# Binding the molybdopterin synthase sulfur carrier subunit

The target is the molybdopterin synthase sulfur carrier subunit from an unclassified Bacillota bacterium.

Target sequence: MVKVKVKVVANICDLVAGGADQEISMPADSTLADLLQKLIADSGEKFRHRIFSEDSQESDVVRKDIRLLINGRDYIFVEGLDSLLEDGDRVSIMPLMGGG

Starting minibinder: QRRKLSFDELLEEFFGTSRGFLIILEQLRESGNTEEYEDLAEEFEEFLKNSKKQLEKKEKEQQ

Folding the sequences together gives this model.
């Protein structure tokens, strides 16, 4: 099991079960995608739709007004949604203001 | 989006994310949420340091 510290920034925290700052235990070899699915399972469809595009024909497309950071790095610089999580990792979910 | 990003695309992502941090930091400052402000500011500093390294690496790859 690995423990991941999750920070949900600004008004997105109103949609997440467990609040703005939480620690989540994940199986070894879990990815960022696995973490997001766990948060969705705990939080519901409003959270899912805030993070992922409503154009669900292409599943797992993160909205352009969302940033996902792993230890201060934008996930697109790591391995995207396939990025592996390690014990003690910090994941931040942040909105971009201004729609874009 | 798993395609390879160009230097200009990386810069655009960097500016977009930086703007997001700054807007939220300003909101926290105006609200008097000092602990949240300091925590997010530390993350922003880490983001800037990491982004600088990534942008420098990408720029060298284009030479």
């Amino acid at each position: 099991m690995v423990k991941v510290k999750v920070k949900v920034v600004a008004n997105i925290c109103d949609l997440v079960a467990g609040g703005a700052d939480q620690e989540i235990s994940m199986p070894a070899d879990s990815t960022l995608a696995d973490l997001l699915q766990k948060l969705i399972a705990d939080s519901g469809e409003k959270f899912r739709h805030r993070i992922f595009s409503e154009d669900s024909q292409e599943s797992d497309v993160v909205r352009k007004d969302i940033r996902l950071l792993i230890n201060g790095r934008d996930y697109i610089f790591v391995e995207g949604l396939d990025s592996l999580l390690e014990d003690g990792d910090r994941v931040s979910i942040m909105p971009l203001m201004g729609g874009g | 989006q798993r395609r390879k990003l160009s230097f200009d695309e990386l810069l655009e992502e960097f500016f977009g994310t930086s703007r997001g941090f700054l807007i939220i930091l300003e909101q926290l400052r105006e609200s008097g949420n000092t602990e949240e402000y300091e925590d997010l500011a530390e993350e922003f500093e880490e983001f800037l340091k990491n982004s600088k390294k990534q942008l420098e690496k990408k720029e060298k790859e284009q030479q």

All structures and binding outcomes described here are computational predictions, and none comes from an assay.

## The binder's helices and the target's sheet

The first variant carries Q1E/F21M on the binder, and predicted binding falls far below that of the parent, meaning the best design so far. Binder Q1, at the tip of the opening loop, has no stable contact with the target, whereas F21 in helix 1 rests on target L69 and M94. The variant cannot be placed reliably on the target, so its new contacts are unknown. A flexible methionine may cover this hydrophobic patch less well than an aromatic ring, although the two changes cannot be separated.

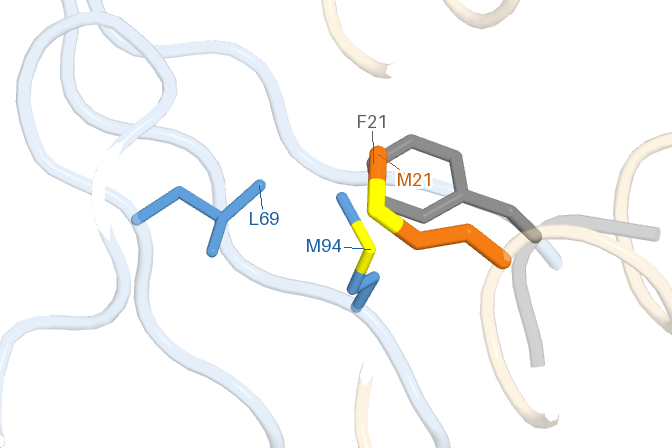
F21M beside target L69 and M94, with the old side chain in gray, the new one in orange and target residues in blue. These views use one predicted model apiece and draw its polar contacts as dashes; the discussion ignores those that don't recur across predictions.

Per the model, L28Y/E43L probably boosts affinity for the target. In helix 1, binder L28 has no lasting contact, but tyrosine adds a hydroxyl and hydrogen bonds to the backbone of target A10. In helix 2, binder E43 gives up a salt bridge with target K7 and a hydrogen bond to S92, and the new leucine lies against L69. Nonpolar packing may be worth more here than polar bonds that compete with water, though the tyrosine could equally explain the gain. Both changes are carried forward.

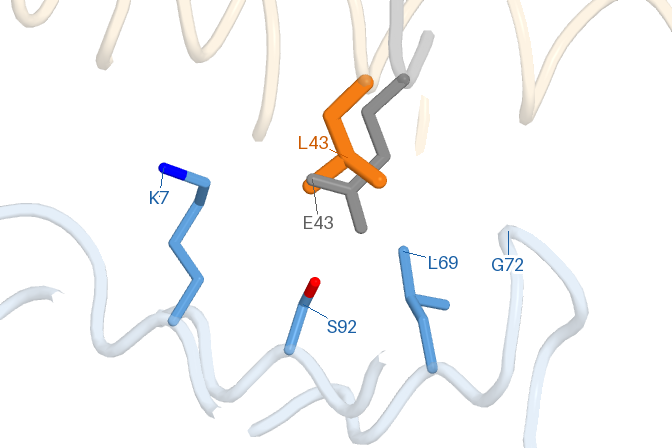
E43L with target K7, L69, G72 and S92.

Judged against this new parent, G20S/E35K confers greatly improved predicted binding. Binder G20 in helix 1 only grazes target M94 and L96. Serine fits against L96 and M97 and hydrogen bonds to the M97 backbone, a useful role for a small polar residue beside a loop. Position 35 in helix 2 makes no steady contact as either glutamate or lysine. Elsewhere, binder R2 settles against target R67 despite their shared charge and pairs with D74, while binder E13 is no longer close to D74. The serine is the likelier source of the gain, but it is not tested alone. Both changes join the parent.

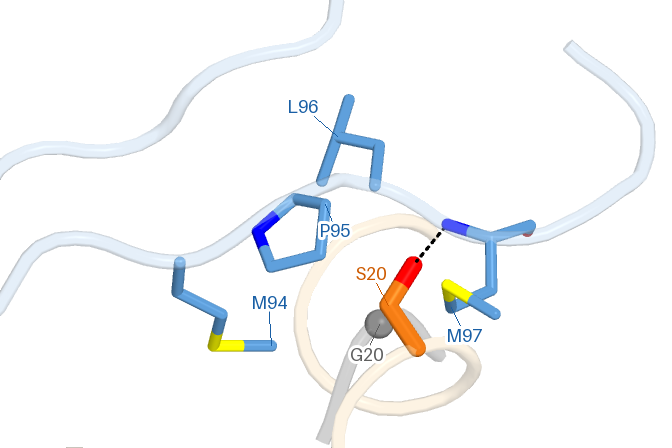
G20S with target M94, P95, L96 and M97.

## The binder's N-terminal end and the surface around target R67

The complex formed with the binder bearing E13Q/Q27N is likely looser than the parent's. Both positions lie in helix 1. Binder E13 forms a salt bridge with target R67, and neutral glutamine still leans on that arginine but cannot offset its charge. Shortening Q27 to asparagine removes a faint touch on target M97, and binder R2 loses its contacts with R67 and D74. The missing charge pairs offer a plausible explanation, and the parent stays.

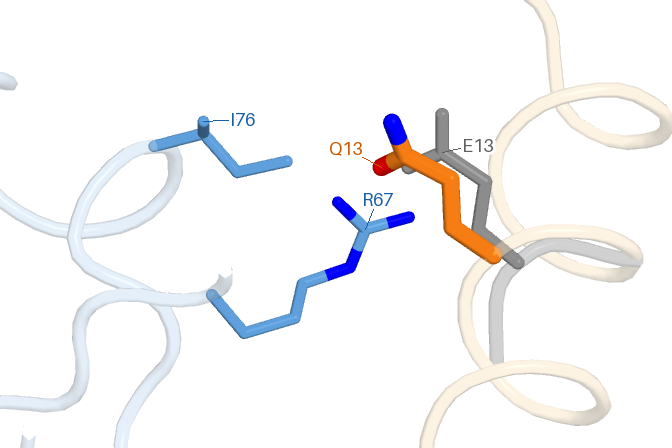
E13Q with target R67 and I76.

For the binder carrying L10W/Q27N, predicted association is strongly disfavored relative to the parent. Binder position 10 in helix 1 sits on target F77 as either leucine or tryptophan, and N27 this time brushes M97 much as glutamine does. The surroundings shift: binder L5 reaches F77, E13 comes near the like-charged target D74, and R2 lets go of R67 and D74. The bulky indole may displace this end of the binder, but the contacts at the changed positions do not explain so large a loss.

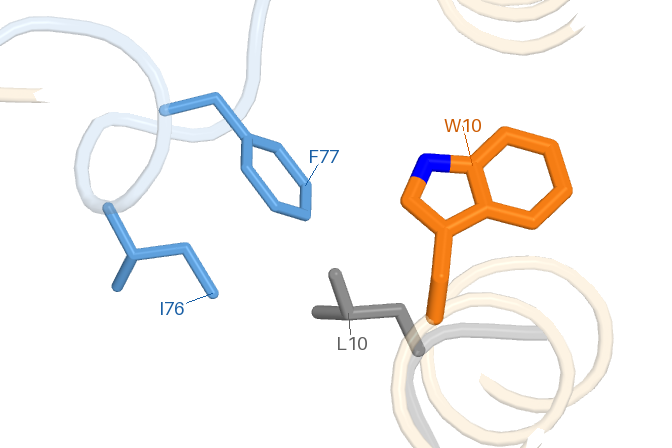
L10W with target I76 and F77.

With R2K/I23V on the binder, predicted binding is down against the parent. R2, in the opening loop, lies along target R67 and I76 and forms a salt bridge with D74, whereas lysine finds no stable partner. Arginine's flat guanidinium group can stack and make several hydrogen bonds at once, so equal charge does not make the two interchangeable. In helix 1, V23 keeps the contact of I23 with target M97, but binder R19 loses a hydrogen bond to the M97 backbone, and E13 again approaches target D74. Either change could be responsible.

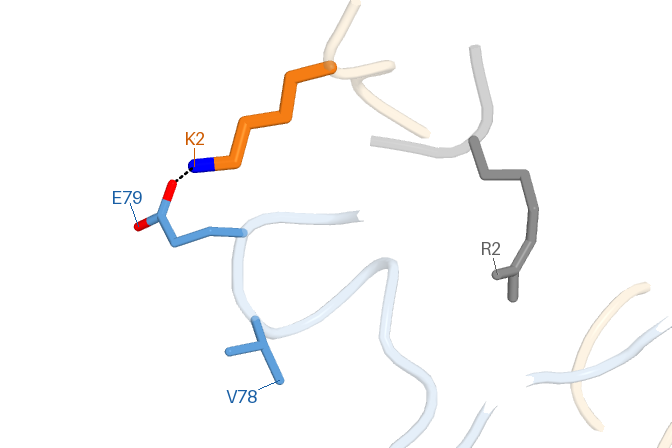
R2K near target V78 and E79, with the earlier binder superimposed on the new pose.

Per the model, E13S/N50Q probably lowers affinity for the target. Binder S13 is short and uncharged, and only skims target R67, D74 and I76 where glutamate forms a salt bridge with R67. The R2 contacts with R67 and D74 disappear too. In helix 2, binder position 50 lies against target G72 and R73 with either amide side chain. The visible losses therefore point toward position 13, in line with the earlier glutamine variant.

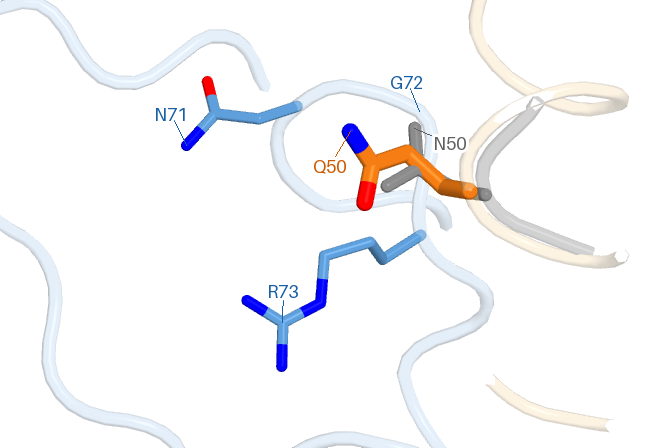
N50Q with target N71, G72 and R73.

Judged against the parent, T17S/E46R confers sharply diminished predicted binding. Binder T17 in helix 1 hydrogen bonds to target R67, and E46 in helix 2 forms a salt bridge with target R90. The variant yields no trustworthy binding pose, so any explanation rests on the parent's structure. Serine retains a hydroxyl but lacks threonine's methyl group, while arginine would put a positive charge opposite R90. The charge reversal looks more disruptive, though its effect is not isolated.

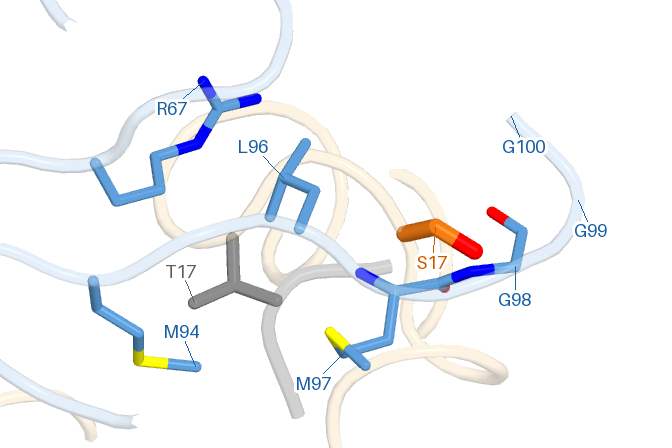
T17S superimposed on the parent's pose, with target R67, M94 and L96 through G100.

The complex with the binder bearing E13D/D39N is likely far looser than the parent's. Binder D13 preserves the salt bridge with target R67, but also sits near the negative D74, and binder R2 loses its packing on R67 and its pairing with D74. A new contact between binder L5 and target I76 does not appear to compensate. In helix 2, binder D39 lies against target K7 and forms a salt bridge with it, despite the nearby target D21. Asparagine has nearly the same shape yet hardly meets K7, suggesting that charge holds this contact together.

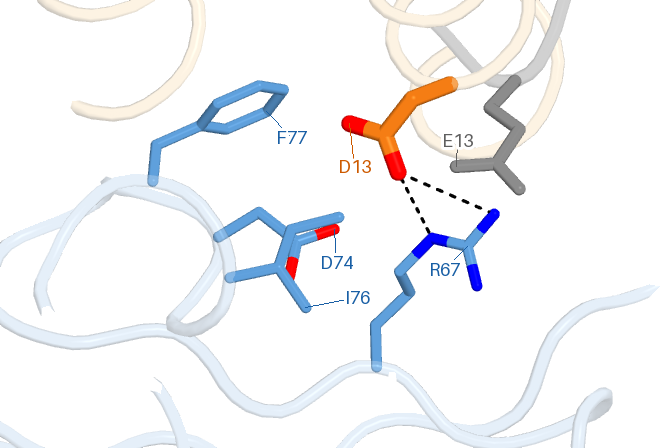
E13D with target R67, D74, I76 and F77.

## The second helix and its charged neighbors

For the binder carrying Q54D/K57A, predicted association is favored over the parent. Binder Q54, late in helix 2, rests on target F77. Aspartate keeps that contact and also lies against target R73, forming a salt bridge with it. Nearby, binder N50 gains a hydrogen bond to the backbone of target G72. Position 57 has no steady contact as lysine or alanine, so the new charge pair is the more evident explanation, although alanine could help by stabilizing the helix. Both changes are kept, giving a new parent.

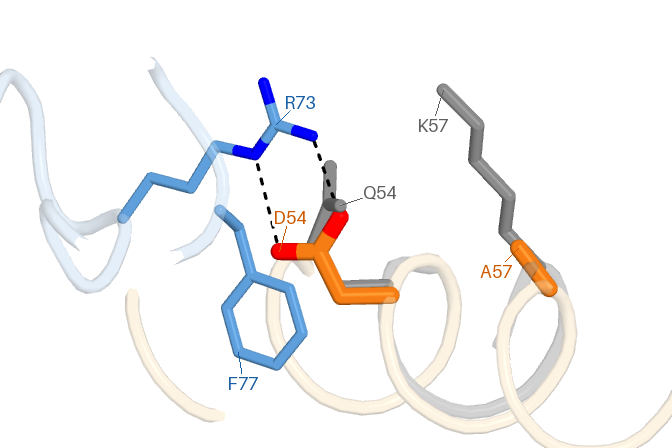
Q54D/K57A with target R73 and F77.

With G16L/N50V on the binder, predicted binding drops below the parent's. Leucine in helix 1 turns a glancing contact with target L96 into real packing. Binder V50 still lies against target R73, but has no amide to replace the hydrogen bonds from N50 to the backbone of N71 and G72. Binder E46 moves against those two residues, while D39 no longer packs against target K7. The added nonpolar contact seems not to repay the loss of polar partners for this target loop.

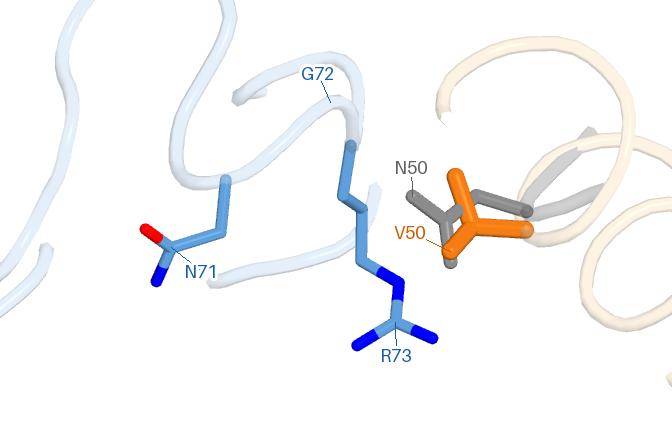
N50V with target N71, G72 and R73.

Per the model, D39H/D54E probably lowers affinity by a wide margin. Histidine is mostly neutral, and binder H39 scarcely reaches target K7, so the salt bridge is gone. Binder E54 retains the salt bridge with target R73 and the contact with F77, but no longer lies snugly against R73. Even the removal of a like-charge approach between binder K35 and target K7 brings no rescue. As with asparagine, the missing negative charge at position 39 is a reasonable suspect, and the longer acid at 54 may add to the cost.

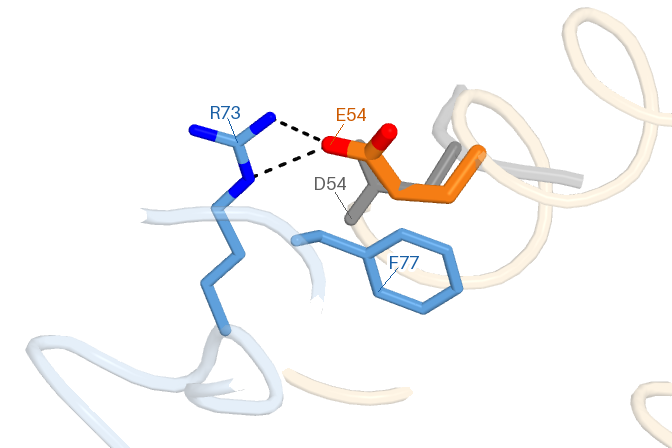
D54E with target R73 and F77.

Judged against the parent, E46Q/F47K confers much weaker predicted binding. These neighbors in helix 2 do different jobs: binder E46 pairs with target R90, and F47 covers target L69. Glutamine makes no lasting contact, and lysine leaves L69 and merely grazes G72. Binder N50 also loses its packing against target R73. A salt bridge and a hydrophobic contact vanish together, so their shares in the decline are unknown.

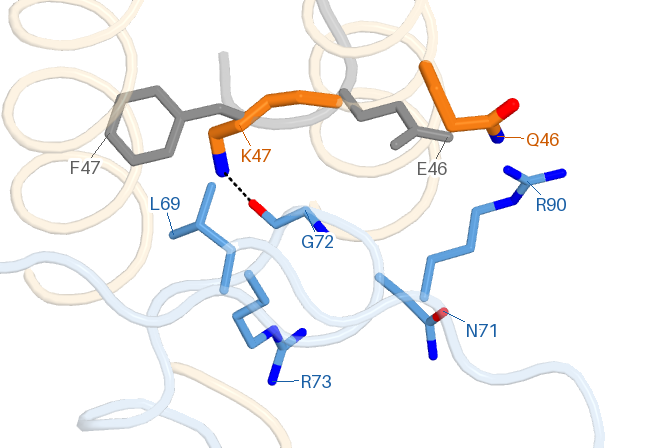
E46Q/F47K with target L69, N71, G72, R73 and R90.

The complex with the binder bearing D39Y/L43R is likely much looser than the parent's. Binder Y39 can lie against target K7 but cannot form a salt bridge. R43 abandons the leucine's contact with target L69 and brings its positive charge near target R90. In helix 1, binder I24 also slips off target P95. Both changes appear poorly matched to a surface that combines a hydrophobic patch with basic edges.

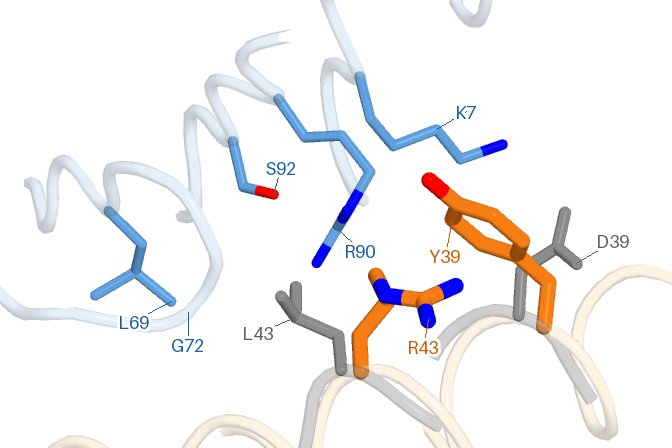
D39Y/L43R with target K7, L69, G72, R90 and S92.

For the binder carrying Q27V/E46D, predicted association is about on par with the parent. Valine in helix 1 drops the faint contact with target M97, while binder D46 maintains the salt bridge with target R90. Unless opposing effects cancel, position 27 contributes little and position 46 needs its charge more than its exact length. The parent is retained.

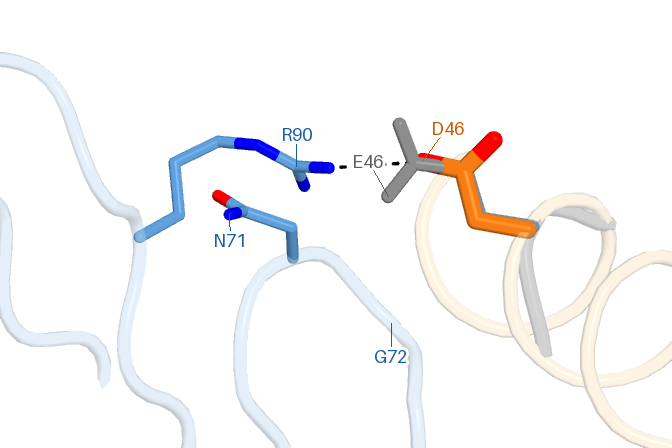
E46D with target N71, G72 and R90.

## The middle of the first helix and the target's tail

With T17K/F47H on the binder, predicted binding is far down against the parent. Binder K17 gains a salt bridge with target D74, but exchanges threonine's hydrogen bond to R67 for a close approach between positive charges. Binder H47, smaller and more polar than phenylalanine, leaves target L69 and only brushes G72. Binder I24 also loses target M94, and N50 loses its bond to the N71 backbone. The new salt bridge apparently cannot offset these losses across both helices.

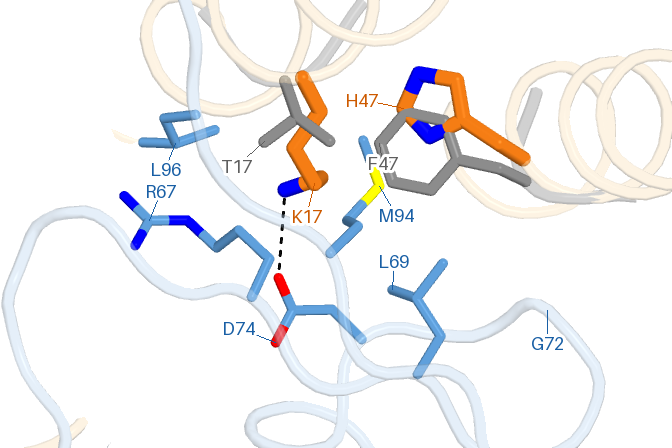
T17K/F47H with target R67, L69, G72, D74, M94 and L96.

Per the model, S20L/E46T probably lowers affinity substantially. Binder L20 spreads over target R67, M94, P95 and L96, but gives up serine's packing and backbone hydrogen bond at M97. Binder I24 loses target A10, M94 and P95, which suggests that the larger side chain props helix 1 away, even though E13 gains contact with target I76. Binder T46 only skims target N71 and G72 and has no salt bridge with R90. Crowding and lost charge may both contribute.

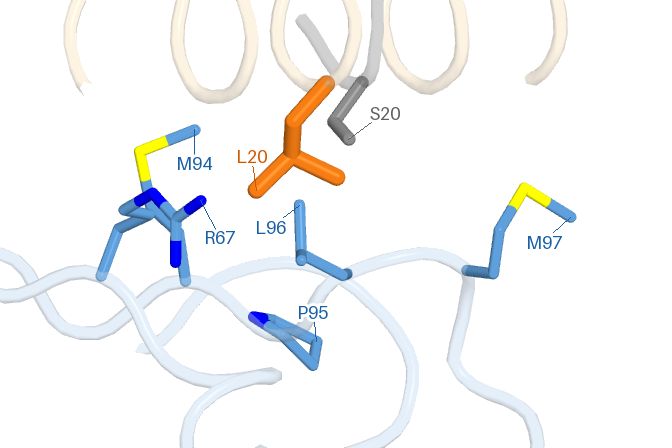
S20L with target R67, M94, P95, L96 and M97.

## The whole interface

The best design overall carries G20S/L28Y/E35K/E43L/Q54D/K57A. Its interface is modelled with confidence, and it is predicted to bind far better than the starting minibinder.

Final sequence: QRRKLSFDELLEEFFGTSRSFLIILEQYRESGNTKEYEDLAELFEEFLKNSKKDLEAKEKEQQ

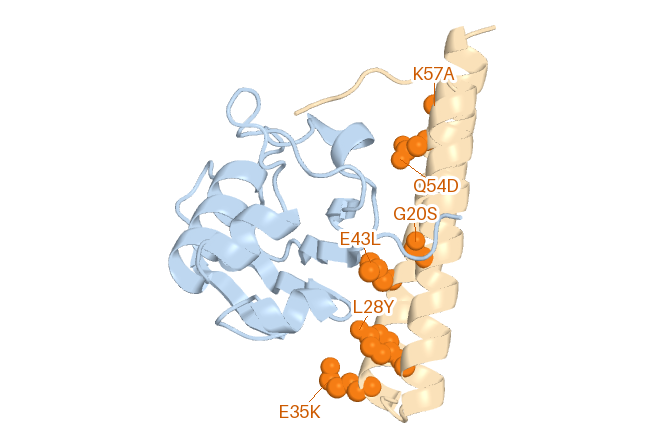
The final complex, with the target in pale blue, the binder in pale orange and side chains that differ from the start as orange spheres.

Since every variant combines changes, the preferences at single positions are inferences. The predictions favor a hydrophobic center, with binder F21, L43 and F47 covering target L69, F21 and I24 on M94, I24 and L40 on V9, and I23 and I24 on M97. Binder L10 on target F77 extends this packing.

Around that center, they favor acids facing the target's basic residues: aspartate at binder position 39 for K7, glutamate or aspartate at 46 for R90, and aspartate at 54 for R73. They also favor hydrogen bonds from binder S20 to the M97 backbone, Y28 to the A10 backbone, N50 to the N71 and G72 backbone, and T17 to R67. Binder R2 and E13 seem worth keeping, although their salt bridges are absent from the final model. Positions 27, 35 and 57 offer little direct contact.

The predictions favor avoiding neutral residues in place of the interface acids, positive charges beside target R67 or R90 at binder positions 17, 43 and 46, polar replacements for F47, and added bulk at positions 10 and 20.